Biochemist: The target is a corrinoid adenosyltransferase from the Microgenomates group, possibly just one domain of it. Its sequence is: MSIYTRTGDNGTTSLFGGKRVLKSDLLVETYGIIDELSSFLGLLIFYIKNKSDKKDVTAIQKDLYLIMGNLAGARTNLNPLDKRIAQFEKEIDLLENQLPPLSQFVLPQGSIVSIYAHICRTICRRAERNFVRYYNSQKSKQKNFKSILSYFNRLSDYLYIKARQYNKNKKEEMRV
The binder is a nanobody, numbered sequentially along the chain, and starts as: EVQLVESGGGLVQAGGSLRLSCVASGITIGDRLLAWYRQPPGNERDWVATIILRHTFYADSVKGRFTVSRDNAKNTLYLQMNSLEPEDTATYYCWDNSDSIWGQGTLVTVSS

The predicted pose of the binder on its target:
Amino acid sequence: MSIYTRTGDNGTTSLFGGKRVLKSDLLVETYGIIDELSSFLGLLIFYIKNKSDKKDVTAIQKDLYLIMGNLAGARTNLNPLDKRIAQFEKEIDLLENQLPPLSQFVLPQGSIVSIYAHICRTICRRAERNFVRYYNSQKSKQKNFKSILSYFNRLSDYLYIKARQYNKNKKEEMRV
Amino acid sequence: EVQLVESGGGLVQAGGSLRLSCVASGITIGDRLLAWYRQPPGNERDWVATIILRHTFYADSVKGRFTVSRDNAKNTLYLQMNSLEPEDTATYYCWDNSDSIWGQGTLVTVSS
Repeated sequence: MSIYTRTGDNGTTSLFGGKRVLKSDLLVETYGIIDELSSFLGLLIFYIKNKSDKKDVTAIQKDLYLIMGNLAGARTNLNPLDKRIAQFEKEIDLLENQLPPLSQFVLPQGSIVSIYAHICRTICRRAERNFVRYYNSQKSKQKNFKSILSYFNRLSDYLYIKARQYNKNKKEEMRV
Repeated sequence: EVQLVESGGGLVQAGGSLRLSCVASGITIGDRLLAWYRQPPGNERDWVATIILRHTFYADSVKGRFTVSRDNAKNTLYLQMNSLEPEDTATYYCWDNSDSIWGQGTLVTVSS
């Protein structure tokens, strides 16, 4: 049994006073979460000091717009997503070599820029979950949807490692 | 029962303009993903434009010439078509993603 499959599409309908949650509503919901993610990435960019990082996060917003257009019916080339995924993997590998290994539960607190990177990470994971539900609801699965799935998965990993990088002192010893 | 009814098609000279309407009943169009498609004679149905939330998307062939919009008070989706070309000749359909409902279509003929 897949963790991606929810039992009973109509369970959410009873919770919402008779409003049905249809398979096509999964697309609209996913779209809205991606839009929300892009908005919070804008807030993250506001707090980023490093010019190179600002450019990288802006490029992510452009990737999200490409995904949103594709979901809306545009026949766009998604090859830029594959290139971005490779960039994420390279950056993650580099930063993992520079940061202490993951060992224990790390609270999402610290610098303001680290906190917003974590907020974006959690929104990205919600977008991924909803996209998986939408993807699994399709009778015929399009090849380019796998690029979108991989993109969200890797983006959340990227945001996590960047949140660690932005948080030079990961301990909570400084209470101001 | 959910219905979408297109209107506003007709014969127009190249360079002219038309505004198509799609009136919805049985649903509230609200923030739904709504789209225009067109089927040129003897061809498959092609995507033209989409509106979802506050965003609009256009096929490359119509970008800059067509504008999709909606009026929630009238429960109506619009397609403003400017600078029409003979290649725009098609039956135009509106489509509601949530219920997977098509309109009946409205014919647009652009003469050279």
How does it sit?

Structural biologist: Every structure here, and every gain, loss or lack of change, is a computed estimate rather than a measurement. The binder lies across a mostly helical surface. In its CDR2, I52, L53, H55 and F57 surround target Y31, while T50 hydrogen-bonds to the backbone of target A72. Framework W47 covers target G73 and A74, L33 in CDR1 meets target L27, and S98 in CDR3 hydrogen-bonds to target D25.

Biochemist: Weaker or stronger: the binder with N to D at position 97?

Structural biologist: Much weaker, by prediction. This CDR3 asparagine only grazes target S24 and L27, yet with aspartate no reliable pose emerges. Negative charge may be unwelcome near target D25, though such light contacts cannot settle the cause.

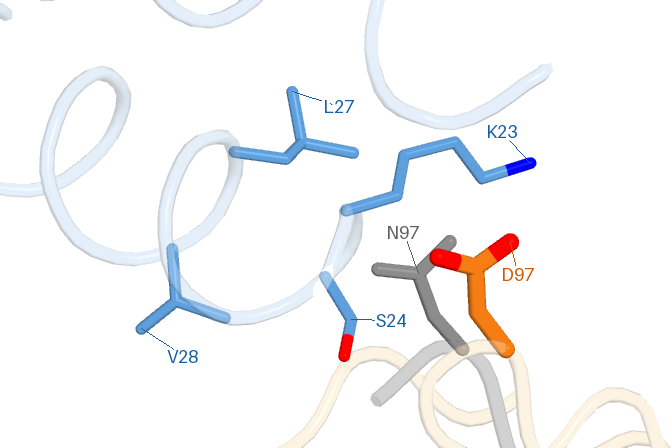
N to D at position 97 beside target K23, S24, L27 and V28, with the old side chain gray, the new one orange and target residues blue. Here and below, any dashes link polar atoms that lie close in one sampled model; a bond that most other predictions lack is treated as absent in the text.

Biochemist: Characterise the binding outcome of D to N at binder position 31.

Structural biologist: Predicted binding is essentially unchanged. Either side chain just brushes target V28, so this CDR1 charge seems to matter little.

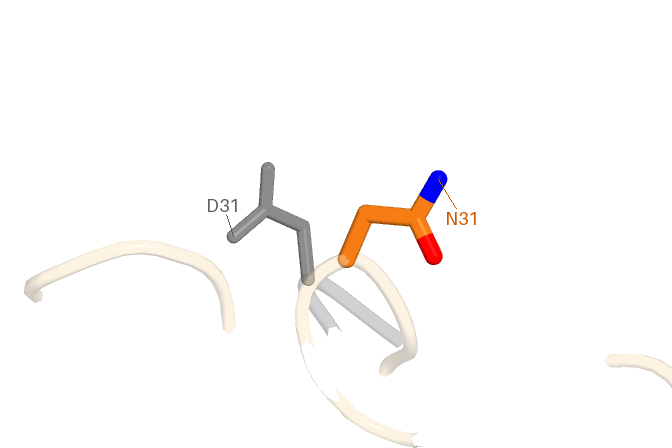
D to N at binder position 31, with no target residue close enough to draw.

Biochemist: Could S to D at position 98 weaken the interaction?

Structural biologist: Yes, the predicted loss is large, and the variant has no dependable pose. Serine hydrogen-bonds to target D25, whereas aspartate would put two carboxylates together, which probably repel.

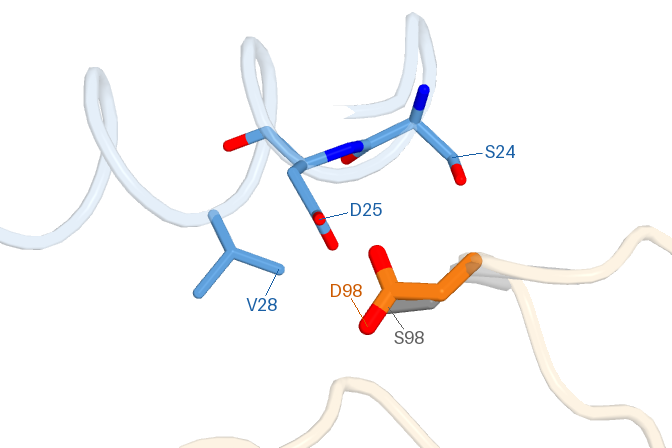
S to D at position 98, laid onto the earlier pose, with target S24, D25 and V28.

Biochemist: What's the verdict on L to F at position 53?

Structural biologist: Favourable: modelled binding improves, and this variant becomes the current lead. Leucine rests against target Y31, while phenylalanine also reaches G32. Glycine leaves an open patch on a helix, which a flat ring plausibly covers well.

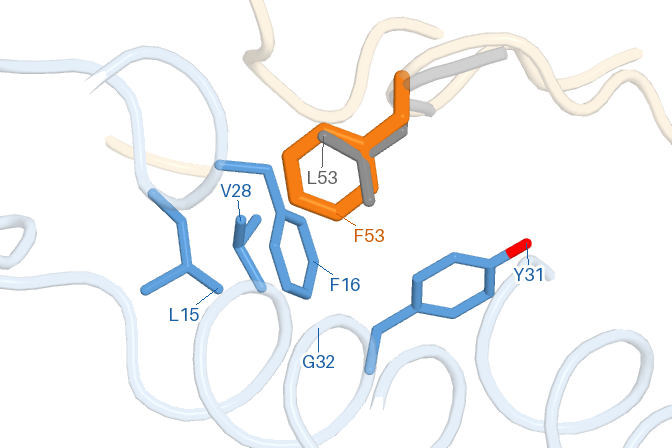
L to F at position 53, with the old binder laid onto the new pose, near target L15, F16, V28, Y31 and G32.

Biochemist: With F53 in place, does D to N at binder position 31 weaken or strengthen the association?

Structural biologist: It is predicted to do neither. Both residues again make only glancing contact with target V28, and the current lead keeps aspartate.

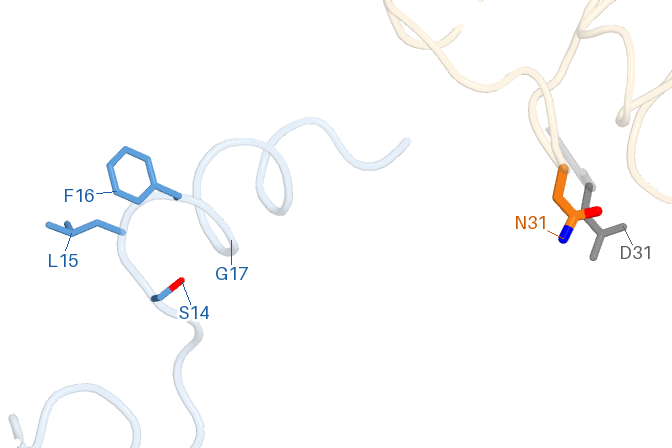
D to N at binder position 31, with target S14, L15, F16 and G17.

Biochemist: What does S to R at position 98 do to affinity?

Structural biologist: Nothing meaningful; computed affinity holds steady. Serine's hydrogen bond to target D25 gives way to a salt bridge, plus a backbone hydrogen bond with target S24. The cost of desolvating and ordering arginine may cancel those gains.

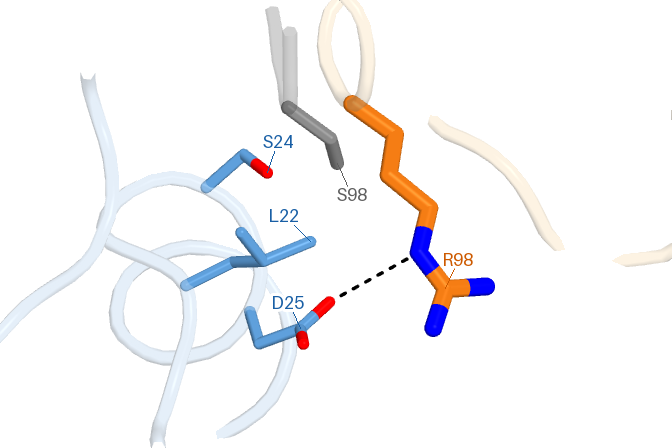
S to R at position 98, with target L22, S24 and D25.

Biochemist: Weaker or stronger with T to N at position 50?

Structural biologist: Far weaker in the model, with no trustworthy pose. Threonine both nestles against target A72 and hydrogen-bonds to its backbone. Asparagine is polar too, but lacks the methyl and places its bonding groups farther out, so it probably cannot do both jobs.

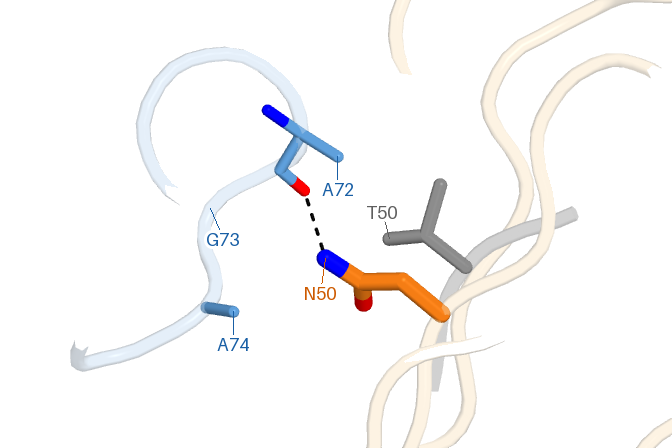
T to N at position 50, with target A72, G73 and A74.

Biochemist: Characterise the outcome of F to Y at position 57.

Structural biologist: Predicted binding is impaired. Phenylalanine lies against target Y31, Y65, M68, G69 and A72. Tyrosine keeps them all and adds a hydrogen bond to Y31, so the contacts don't explain the loss. Perhaps its hydroxyl is costly to bury there.

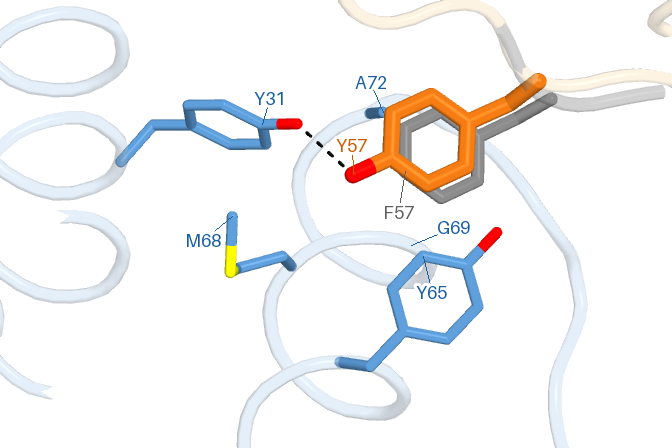
F to Y at position 57, with target Y31, Y65, M68, G69 and A72.

Biochemist: Could T to K at binder position 28 weaken the interaction?

Structural biologist: Unlikely; it is expected to stay similar. Neither residue at this CDR1 position makes lasting contact with the target, so the added charge has no evident partner.

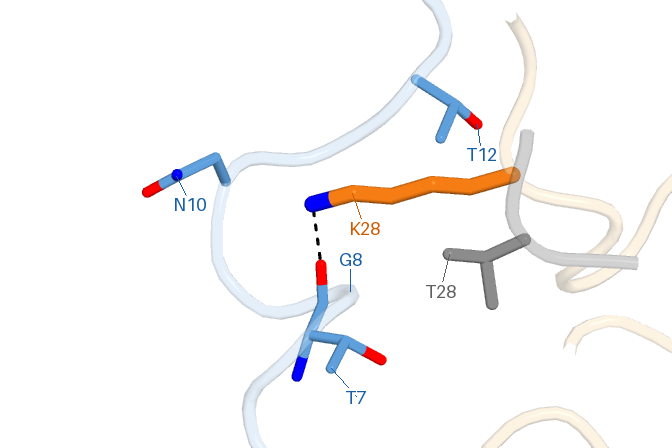
T to K at binder position 28, with target T7, G8, N10 and T12.

Biochemist: What's the verdict on L to I at position 33?

Structural biologist: Unfavourable, with weaker predicted binding. Leucine touches target L27, and isoleucine touches both L27 and V28. The extra contact doesn't account for a loss, but branching nearer the backbone may fit less comfortably.

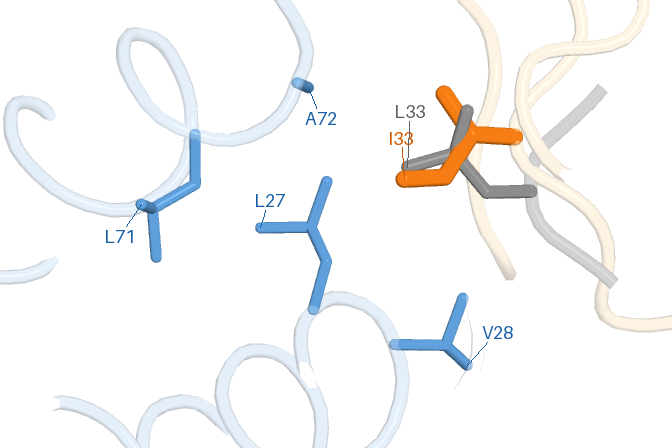
L to I at position 33, with target L27, V28, L71 and A72.

Biochemist: Does F to I at position 53 weaken or strengthen the association?

Structural biologist: It weakens it in the model. Isoleucine keeps target Y31 but trades G32 for V28, and a new salt bridge between binder R54 and target D35 does not make up the difference. With leucine also trailing phenylalanine, I infer that a ring reaching G32 suits this spot.

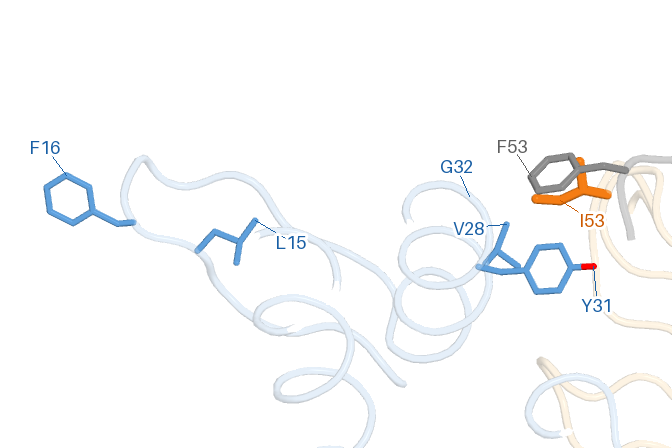
F to I at position 53, with target L15, F16, V28, Y31 and G32.

Biochemist: What does S to F at position 98 do to affinity?

Structural biologist: Predicted affinity stays about level. The ring gives up the hydrogen bond to target D25 and leans on V21 and D25 instead. That bond appears replaceable, and there is room for bulk.

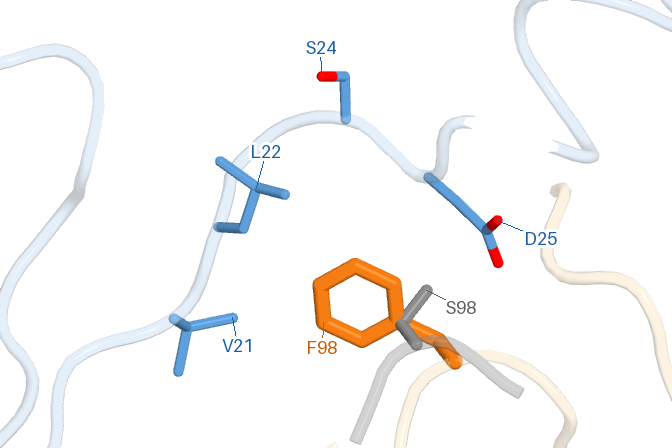
S to F at position 98, with target V21, L22, S24 and D25.

Biochemist: Weaker or stronger with R to I at position 54?

Structural biologist: Neither, by prediction. Although it lies in CDR2, R54 has no persistent target contact in the current lead, and isoleucine gains none.

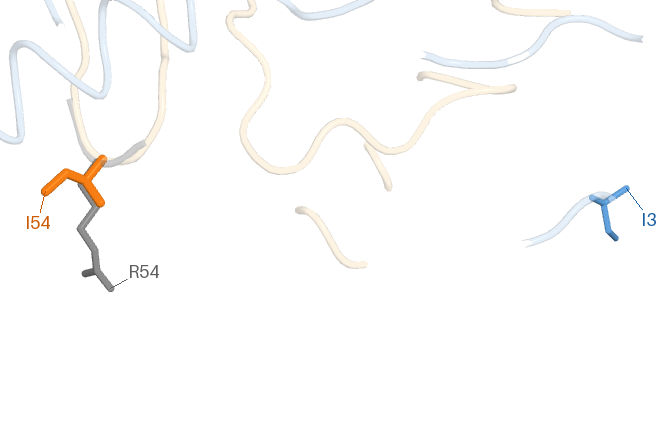
R to I at position 54, with target I3.

Biochemist: Characterise the outcome of F to W at position 57.

Structural biologist: Predicted binding improves, and this becomes the current lead. Tryptophan retains target Y31, Y65, M68, G69 and A72 and adds a hydrogen bond to Y31. Tyrosine gains such a bond too and fares worse, so the advantage more likely comes from the indole's broader surface or its bonding geometry.

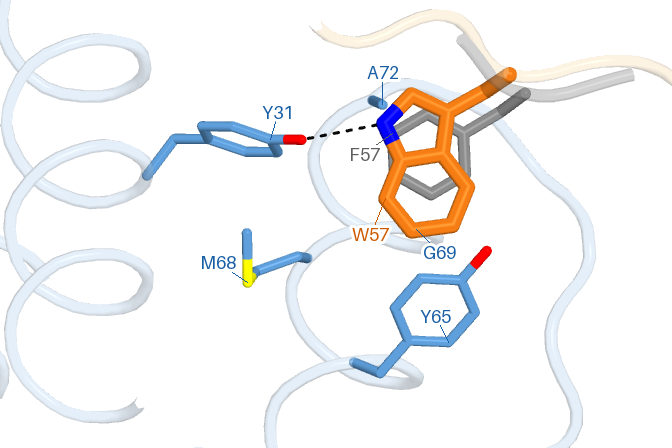
F to W at position 57, with target Y31, Y65, M68, G69 and A72.

Biochemist: Could S to R at position 100 weaken the interaction?

Structural biologist: Unlikely; it is predicted to strengthen it, and R100 joins F53 and W57 in the current lead. Serine has no stable contact, while arginine reaches from CDR3 to skim target S137 and Q138. Binder W47 also gains a hydrogen bond to the backbone of target A72. Subtly better seating might be responsible, since arginine's own contacts explain little.

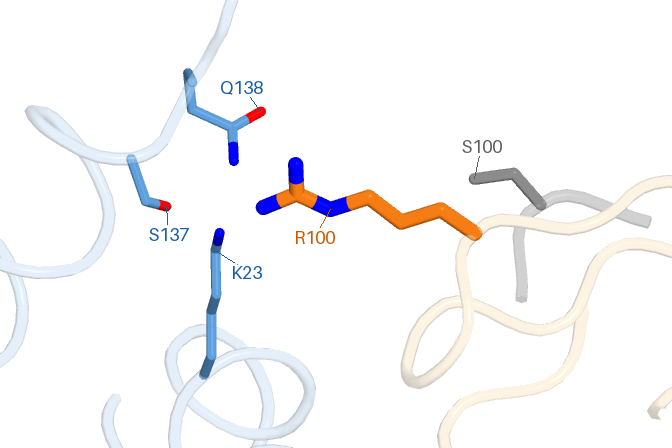
S to R at position 100, with target K23, S137 and Q138.

Biochemist: What's the verdict on D to T at position 99?

Structural biologist: Neutral, with computed binding about the same. Aspartate has no regular partner and threonine merely grazes target S24, so removing this CDR3 charge brings no evident benefit.

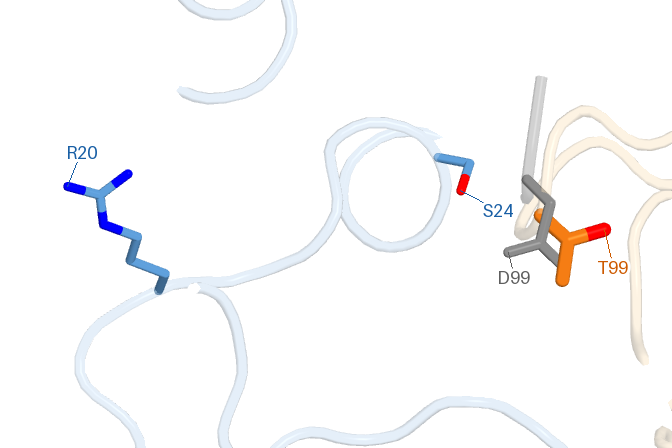
D to T at position 99, with target R20 and S24.

Biochemist: Does S to K at position 98 weaken or strengthen the association?

Structural biologist: Neither, in the prediction. Lysine lies against target D25 without serine's hydrogen bond or a salt bridge. As with arginine, positive charge is tolerated but earns nothing, so serine stays.

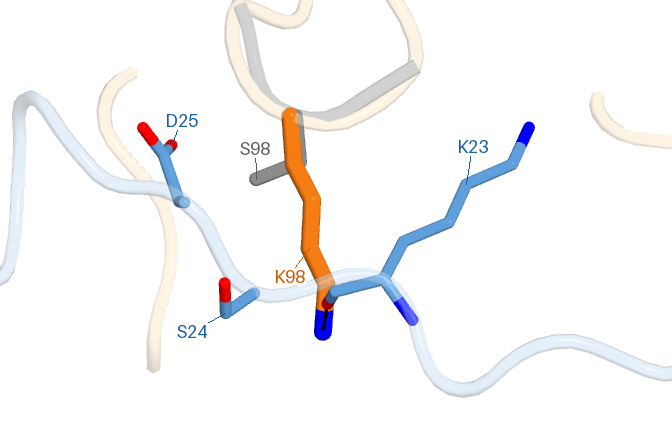
S to K at position 98, with target K23, S24 and D25.

Biochemist: What does S to D at position 98 do to the current lead's affinity?

Structural biologist: It sharply lowers predicted affinity. Aspartate loses target D25, only brushes S24 and V28, and the binder shifts. Binder L33, I52 and H55 find new contacts with target A72, Y31 and Y65, respectively. However, binder F53 leaves target G32, and the hydrogen bonds from binder W47 to target A72 and binder W57 to target Y31 disappear. Since serine, arginine, phenylalanine and lysine all fit, repulsion from D25 is the likeliest cause.

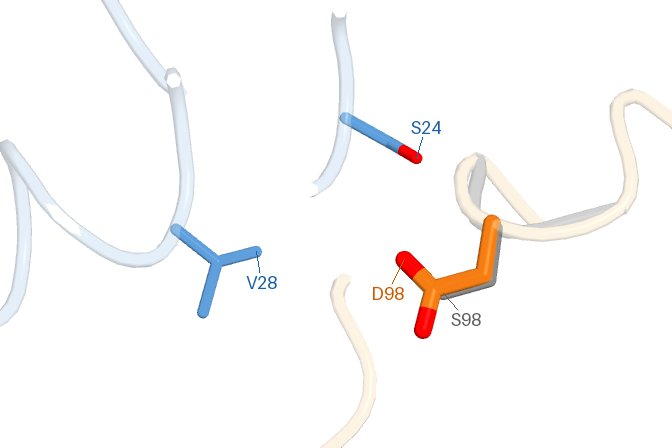
S to D at position 98, with the old binder laid onto the new pose, near target S24 and V28.

Biochemist: Which design comes out best overall?

Structural biologist: The one carrying L to F at position 53, F to W at position 57 and S to R at position 100. Its predicted binding is far better than the starting design's, with moderate confidence in the interface. Its sequence is: EVQLVESGGGLVQAGGSLRLSCVASGITIGDRLLAWYRQPPGNERDWVATIIFRHTWYADSVKGRFTVSRDNAKNTLYLQMNSLEPEDTATYYCWDNSDRIWGQGTLVTVSS

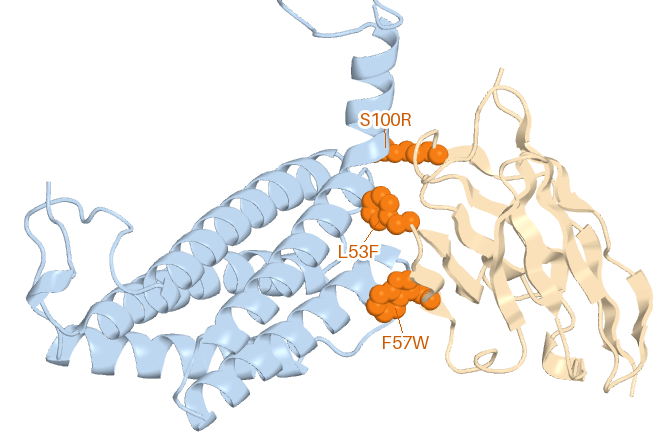
The final complex, with the target pale blue, the binder pale orange and side chains that differ from the start as orange spheres.

Biochemist: So what does this target want from a binder?

Structural biologist: The predictions favour an aromatic CDR2 surface around target Y31: phenylalanine at binder position 53, reaching target G32, and tryptophan at 57, spanning target Y65, M68, G69 and A72. They prefer threonine to asparagine at binder 50, against the A72 backbone, and leucine to isoleucine at binder 33, against target L27. Binder W47, I52 and H55 also carry the interface, though no replacement tests them. Arginine is favoured at binder 100, for uncertain reasons.

Binder positions 28, 31, 54 and 99 appear indifferent to the replacements tried, and 98 accepts small polar, basic or aromatic side chains. The predictions argue against aliphatic residues at binder 53, tyrosine at 57, and especially asparagine at 50 or aspartate at 97 or 98, on the side facing target D25.